# Editing a minibinder against an Enterobacteriaceae endonuclease domain-containing protein

Target sequence: MEHLGNMPLAERITNAAAFEDVYRFLLNGSGRLELRRADVAAVRVFLWNYQYQRCAVTGKPLRLASAVLDHCHRTGRVRAVVHRSANAAEGGRYVGRTCGVSVTNLRAMVGSYRKQYTGIGVLYP

Starting binder: MTIKEIIRTFTKEQREIIKEFFEGYIEYLDNILANKKNFDKDFVELAKKKRAKDKEIVKELKEVLAE

In silico complex, binder last:
Amino acid sequence: MEHLGNMPLAERITNAAAFEDVYRFLLNGSGRLELRRADVAAVRVFLWNYQYQRCAVTGKPLRLASAVLDHCHRTGRVRAVVHRSANAAEGGRYVGRTCGVSVTNLRAMVGSYRKQYTGIGVLYP
Amino acid sequence: MTIKEIIRTFTKEQREIIKEFFEGYIEYLDNILANKKNFDKDFVELAKKKRAKDKEIVKELKEVLAE
Repeated sequence: MEHLGNMPLAERITNAAAFEDVYRFLLNGSGRLELRRADVAAVRVFLWNYQYQRCAVTGKPLRLASAVLDHCHRTGRVRAVVHRSANAAEGGRYVGRTCGVSVTNLRAMVGSYRKQYTGIGVLYP
Repeated sequence: MTIKEIIRTFTKEQREIIKEFFEGYIEYLDNILANKKNFDKDFVELAKKKRAKDKEIVKELKEVLAE
């Protein structure tokens, strides 16, 4: 059964609503550029919906339960939401069917994603 | 409220941060669209629509910042 509740959230990532959502999550109303630990879950849901509920690495549909908030370890910047297999792909430990791609292809896509996407202007706690 | 009206409720520093978010996401989408064969057609179409919208927002941000 398709979950209709997700469609209203995805529609909120349009014009003005998307702009306000970005402000509220990135700045958390305090003006801080660094997320608190308590903010991580909400930012994960926000970006998941902003990405049309798809993995940022593979573009495949992504269940929230499998979604991980990715960040650049070197700079601390938040990037996007990705499948847990893509987050762990450096070791090659996940079968591609959990992400919808082969392990070899997943490694290549993760490499390109990490090289080409510097992230957003928010620091991961 | 219009996009510009919303943007005007933020400080200049906040507008720059928000612009950086959208510019970063556009860069990501440019890479998706440059590698379309790696992604399903539905995702590519969503990426095109999102990029167009995000570019509109960046344009509005730049116009307000230039005031």

All structures and binding effects here, however plausible, were computed rather than measured.

## Trial 1: L46I

Leu46, in the binder's third helix, lay against target Tyr52 and Arg54. Swapping it for isoleucine left the modelled interaction about as strong, and the edit was not kept. Ile46 touched only Tyr52, while the salt bridge to Arg54 passed from binder Asp40 to Asp42, possibly a sign of some slack here.

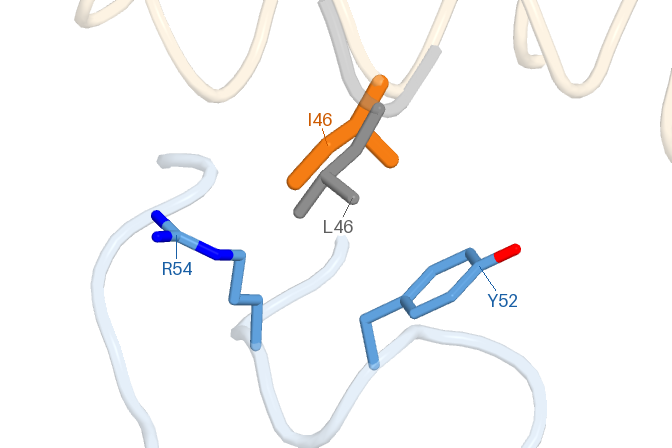
L46I beside target Tyr52 and Arg54, with the old side chain gray, the new one orange and target residues blue. The close-ups each come from a single predicted structure, whose polar contacts are dashed; the text counts only contacts that most of the models share.

## Trial 2: F21R

Binder Phe21, in the second helix, nestled among target Val22, Leu26, Phe46, Leu47, Tyr50 and Ile120. With arginine there, the design was far less likely to bind, by the model, so Phe21 stayed. Arg21 retained only Ile120, touching it and hydrogen-bonding to its backbone. A charged group was probably a poor substitute for a ring in such greasy surroundings.

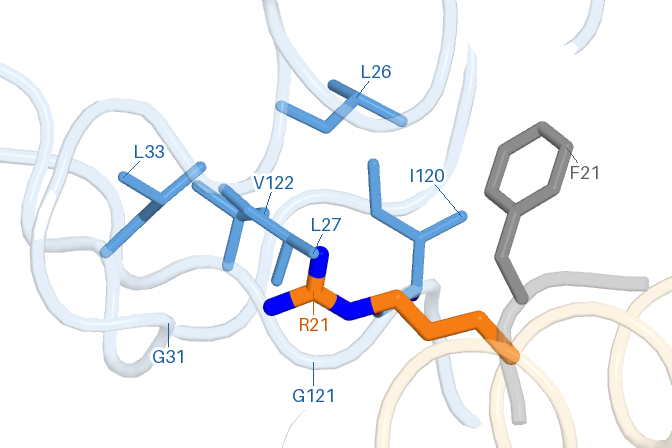
F21R with target Leu26, Leu27, Leu33 and Ile120.

## Trial 3: D40H

Asp40, in the loop before the binder's third helix, formed a salt bridge with target Arg54. Histidine underperformed in silico and was dropped. It found no lasting partner, so the likely cost was a polar link lost with nothing in return.

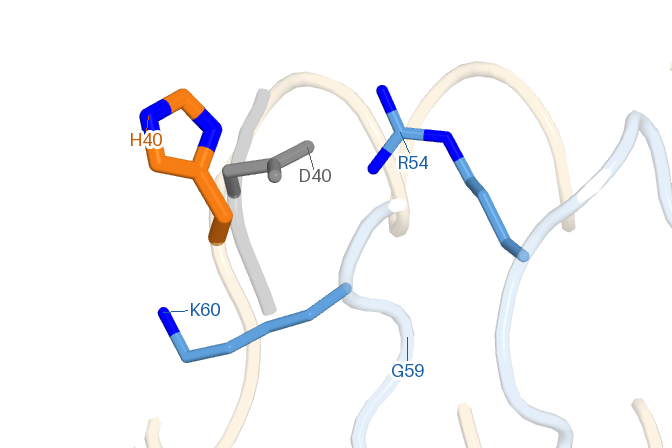
D40H near target Arg54, Gly59 and Lys60.

## Trial 4: D54Y

The binder's Asp54, in the third helix, hydrogen-bonded to target Tyr50. Tyrosine was expected to hurt and was set aside. It still bonded to Tyr50 and also leaned against it, but the binder shifted, and its Phe10, Phe22 and Leu46 lost contacts. The ring may have been too bulky for the original fit.

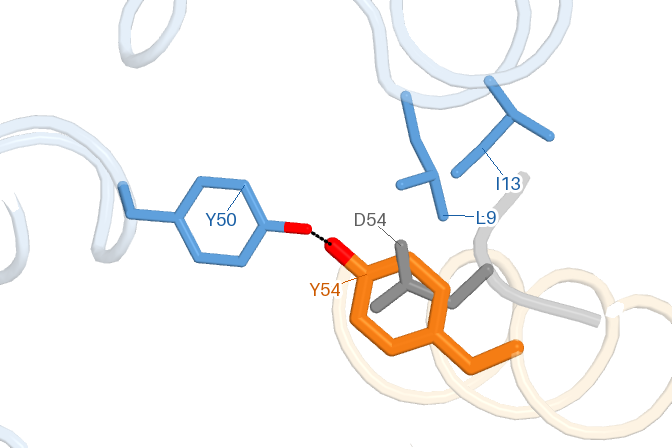
D54Y with target Leu9, Ile13 and Tyr50.

## Trial 5: F43Y

Phe43, in the binder's third helix, rested on target Arg54 and Gly59. Adding a hydroxyl made the modelled interaction stronger, and F43Y entered the working design. Tyr43 had the same partners, while binder Glu27 reached target Tyr117 and Asp42 replaced Asp40 opposite Arg54. These contacts offer no clear explanation, though a more polar ring may suit a spot beside arginine.

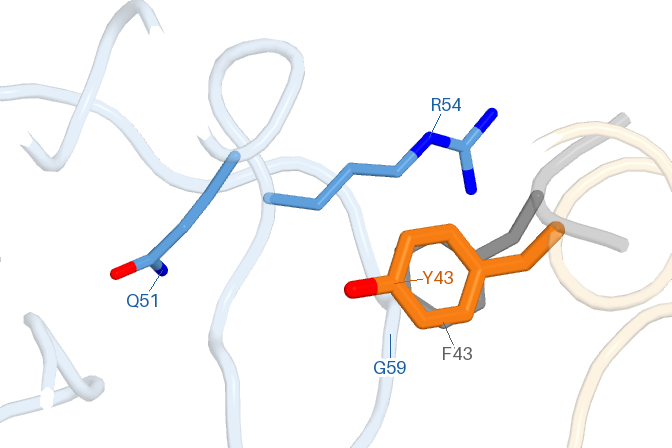
F43Y with target Gln51, Arg54 and Gly59.

## Trial 6: Y25W

In the binder's second helix, Tyr25 contacted target Tyr50 and Gln51. The tryptophan variant outperformed in silico and became the working design. Trp25 held both partners and extended to target Ala80 and Tyr117, suggesting that the larger indole covered surface tyrosine could not reach. Binder Lys50 also took over from Asp54 in hydrogen-bonding to Tyr50.

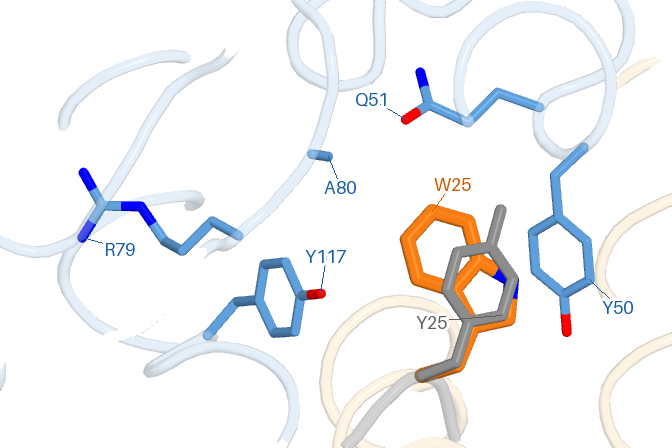
Y25W among target Tyr50, Gln51, Ala80 and Tyr117.

## Trial 7: Y43H

Binder Tyr43 still sat against target Arg54 and Gly59. Histidine made little difference to predicted binding, so tyrosine remained. His43 touched only Gly59, which binder Phe39 now reached too. That this smaller ring matched tyrosine hints that polarity mattered more here than packing against Arg54.

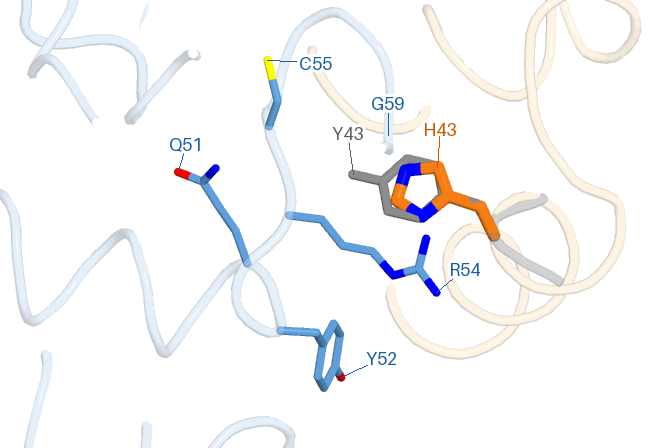
Y43H near target Tyr52, Arg54 and Gly59.

## Trial 8: F21I

In the working design, Phe21 was surrounded by target Val22, Leu47, Tyr50 and Ile120. Isoleucine gave what was expected to be a much weaker binder and was rejected. The binder moved, leaving Ile21 against just Ile120 and Val122. Taken with the arginine result, this suggests that the pocket needed the ring's size and shape as well as its hydrophobicity.

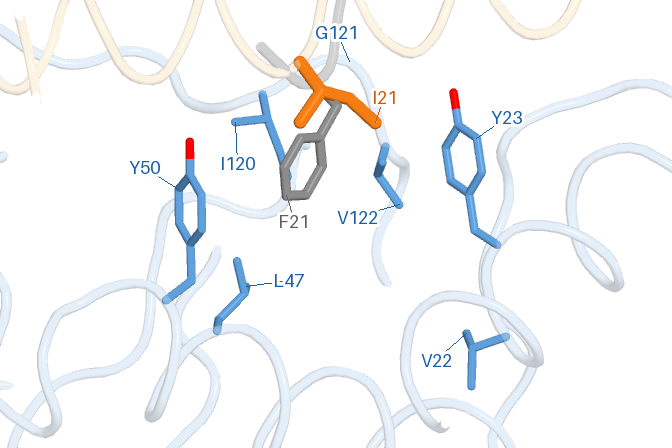
F21I with target Val22, Leu47, Tyr50, Ile120 and Val122.

## Trial 9: E27N

Glu27, on the binder's second helix, touched target Gln116 and Tyr117 and hydrogen-bonded to Thr118, including its backbone. The modelled interaction got weaker with asparagine, and Glu27 was retained. Asn27 managed only a bond to the Gln116 backbone, presumably because it was too short to reach Thr118.

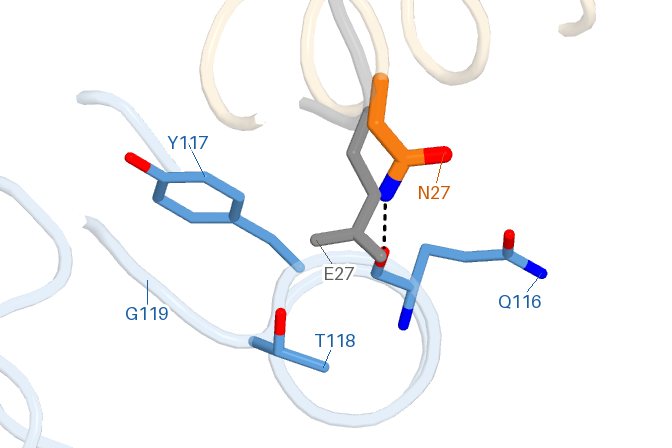
E27N beside target Gln116, Tyr117 and Thr118.

## Trial 10: D40Y

By now, binder Asp40 was paired with target Lys60. Tyrosine performed about equally in silico and was not adopted. It replaced the salt bridge with a hydrogen bond to the same lysine. Histidine had made no such link, so a polar connection may have counted for more than negative charge, although the working design differed between those trials.

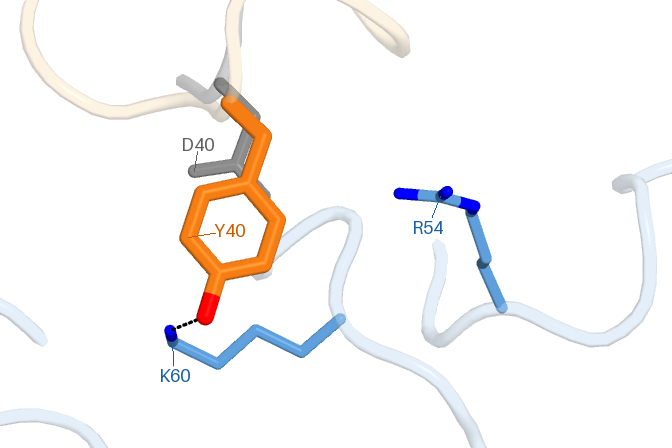
D40Y with target Arg54 and Lys60.

## Trial 11: L46W

Binder Leu46 now touched only target Tyr52. Tryptophan left the design less likely to bind, by the model, and went no further. Trp46 added target Gln51, but binder Trp25 lost Tyr117 and Asn35 lost its hydrogen bond to Ser112. Unlike the compact isoleucine, the indole may have unsettled the fit elsewhere.

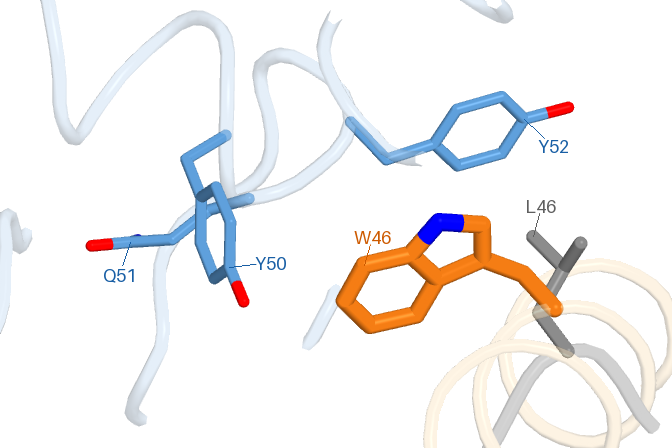
L46W with target Tyr50, Gln51 and Tyr52.

## Trial 12: N31F

Asn31, late in the binder's second helix, hydrogen-bonded to target Ser112 and brushed Gln116. Phenylalanine was expected to help and joined the working design. Its ring lay across Ser112, Tyr113 and Gln116, and covering that helical face plausibly outweighed the lost bond. Nearby, binder Asn35 switched its hydrogen bond from Ser112 to Gln116, and Phe39 traded Met109 for Val57 and Gly59.

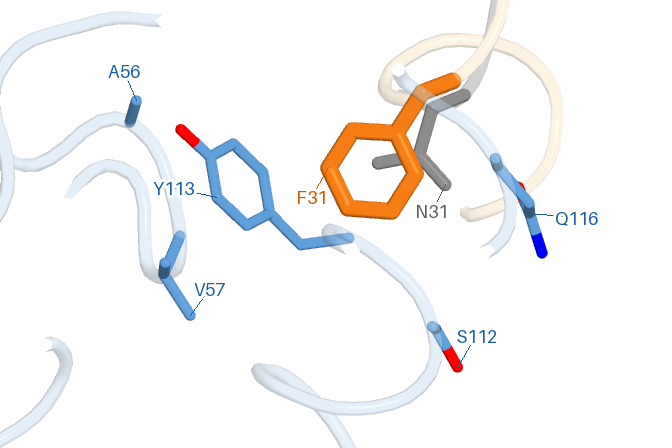
N31F against target Ser112, Tyr113 and Gln116.

## Trial 13: M1Q

Met1, at the binder's N-terminus, had no persistent contact with the target. Predicted binding was essentially unchanged with glutamine, which was not carried forward. Gln1 also stayed clear of the target, the likely reason it mattered so little.

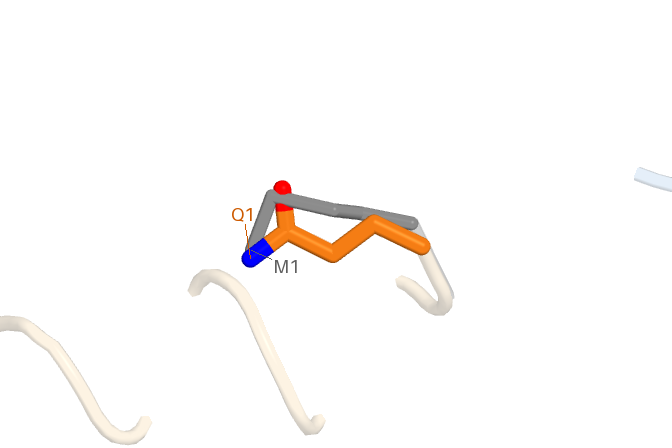
M1Q with the old binder overlaid on the new pose and no target residue near enough to draw.

## Trial 14: E27Q

Binder Glu27 lay against target Tyr117 and Thr118, hydrogen-bonding to the latter. Glutamine was expected neither to help nor to hurt, so glutamate stayed. Gln27 preserved the Thr118 bonds and the Tyr117 contact and also bonded to the Gln116 backbone. Set beside asparagine, this pointed to length rather than charge as the requirement.

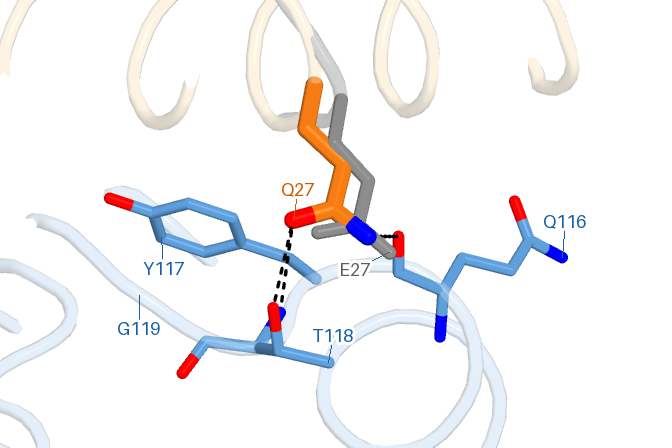
E27Q alongside target Gln116, Tyr117 and Thr118.

## Trial 15: I18Y

Ile18, in the binder's second helix, only grazed target Tyr23. The tyrosine variant was expected to bind about as well, and the working design stood. Tyr18 met target Phe19, Val22 and Tyr23 and hydrogen-bonded to the Phe19 backbone. However, binder Phe21 exchanged Leu47 for Phe25, a rearrangement that perhaps offset those gains.

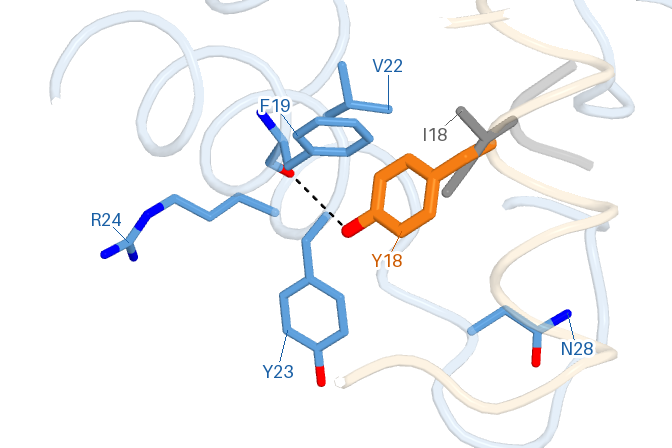
I18Y with target Phe19, Val22 and Tyr23.

## Trial 16: L46V

Binder Leu46 again rested on target Tyr52. With valine the modelled interaction held roughly steady, and leucine was kept. Val46 touched target Leu9 and Ile13 as well as Tyr52, while binder Asp40 and Asp42 paired with Lys60 and Arg54, respectively. Modest aliphatic side chains seemed interchangeable here.

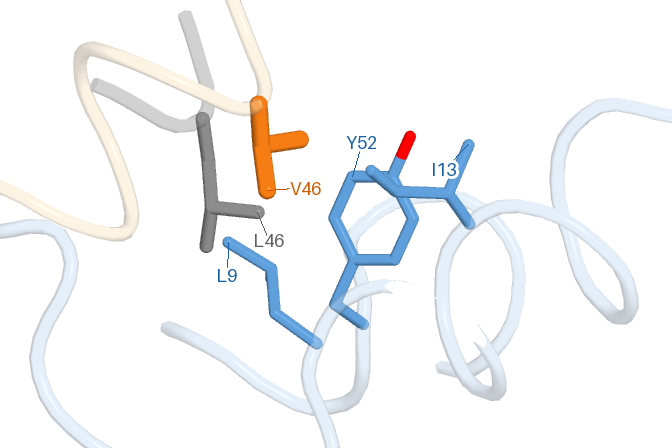
L46V with target Leu9, Ile13 and Tyr52.

## The final design

The best design carried Y25W+N31F+F43Y. It far outperformed the start in silico, and its interface was predicted with confidence.

Final binder: MTIKEIIRTFTKEQREIIKEFFEGWIEYLDFILANKKNFDKDYVELAKKKRAKDKEIVKELKEVLAE

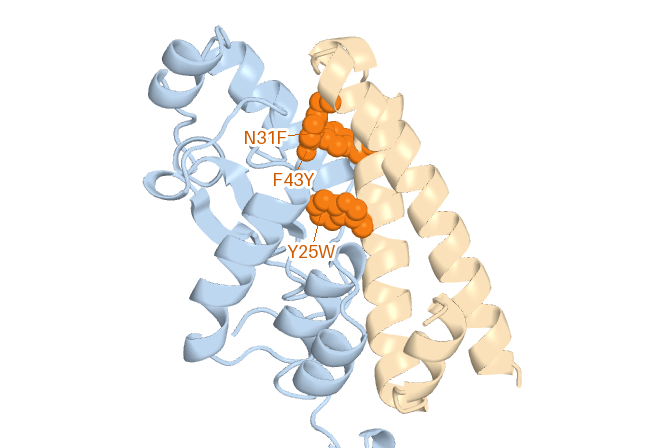
The final complex, with the target pale blue, the binder pale orange and the side chains that differ from the start as orange spheres.

## What this target wants

The predictions favored an aromatic face on the binder's second helix: Phe21 against target Leu47, Tyr50 and Ile120; Trp25 spanning Tyr50, Gln51, Ala80 and Tyr117; and Phe31 over Ser112, Tyr113 and Gln116. Binder Tyr28, never edited, sat between them on Ala56, Tyr113 and Tyr117.

Around that core, they favored glutamate or glutamine at binder position 27 to reach target Thr118, a polar ring at 43 near Gly59, and a modest aliphatic residue at 46 against Tyr52. Position 40 appeared to need a side chain able to engage target Arg54 or Lys60.

Replacing Phe21 with arginine or isoleucine cost the most in predicted binding. The predictions also argued against shortening residue 27, histidine at 40, and the bulk of tryptophan at 46 or tyrosine at 54, where added contacts came with losses elsewhere.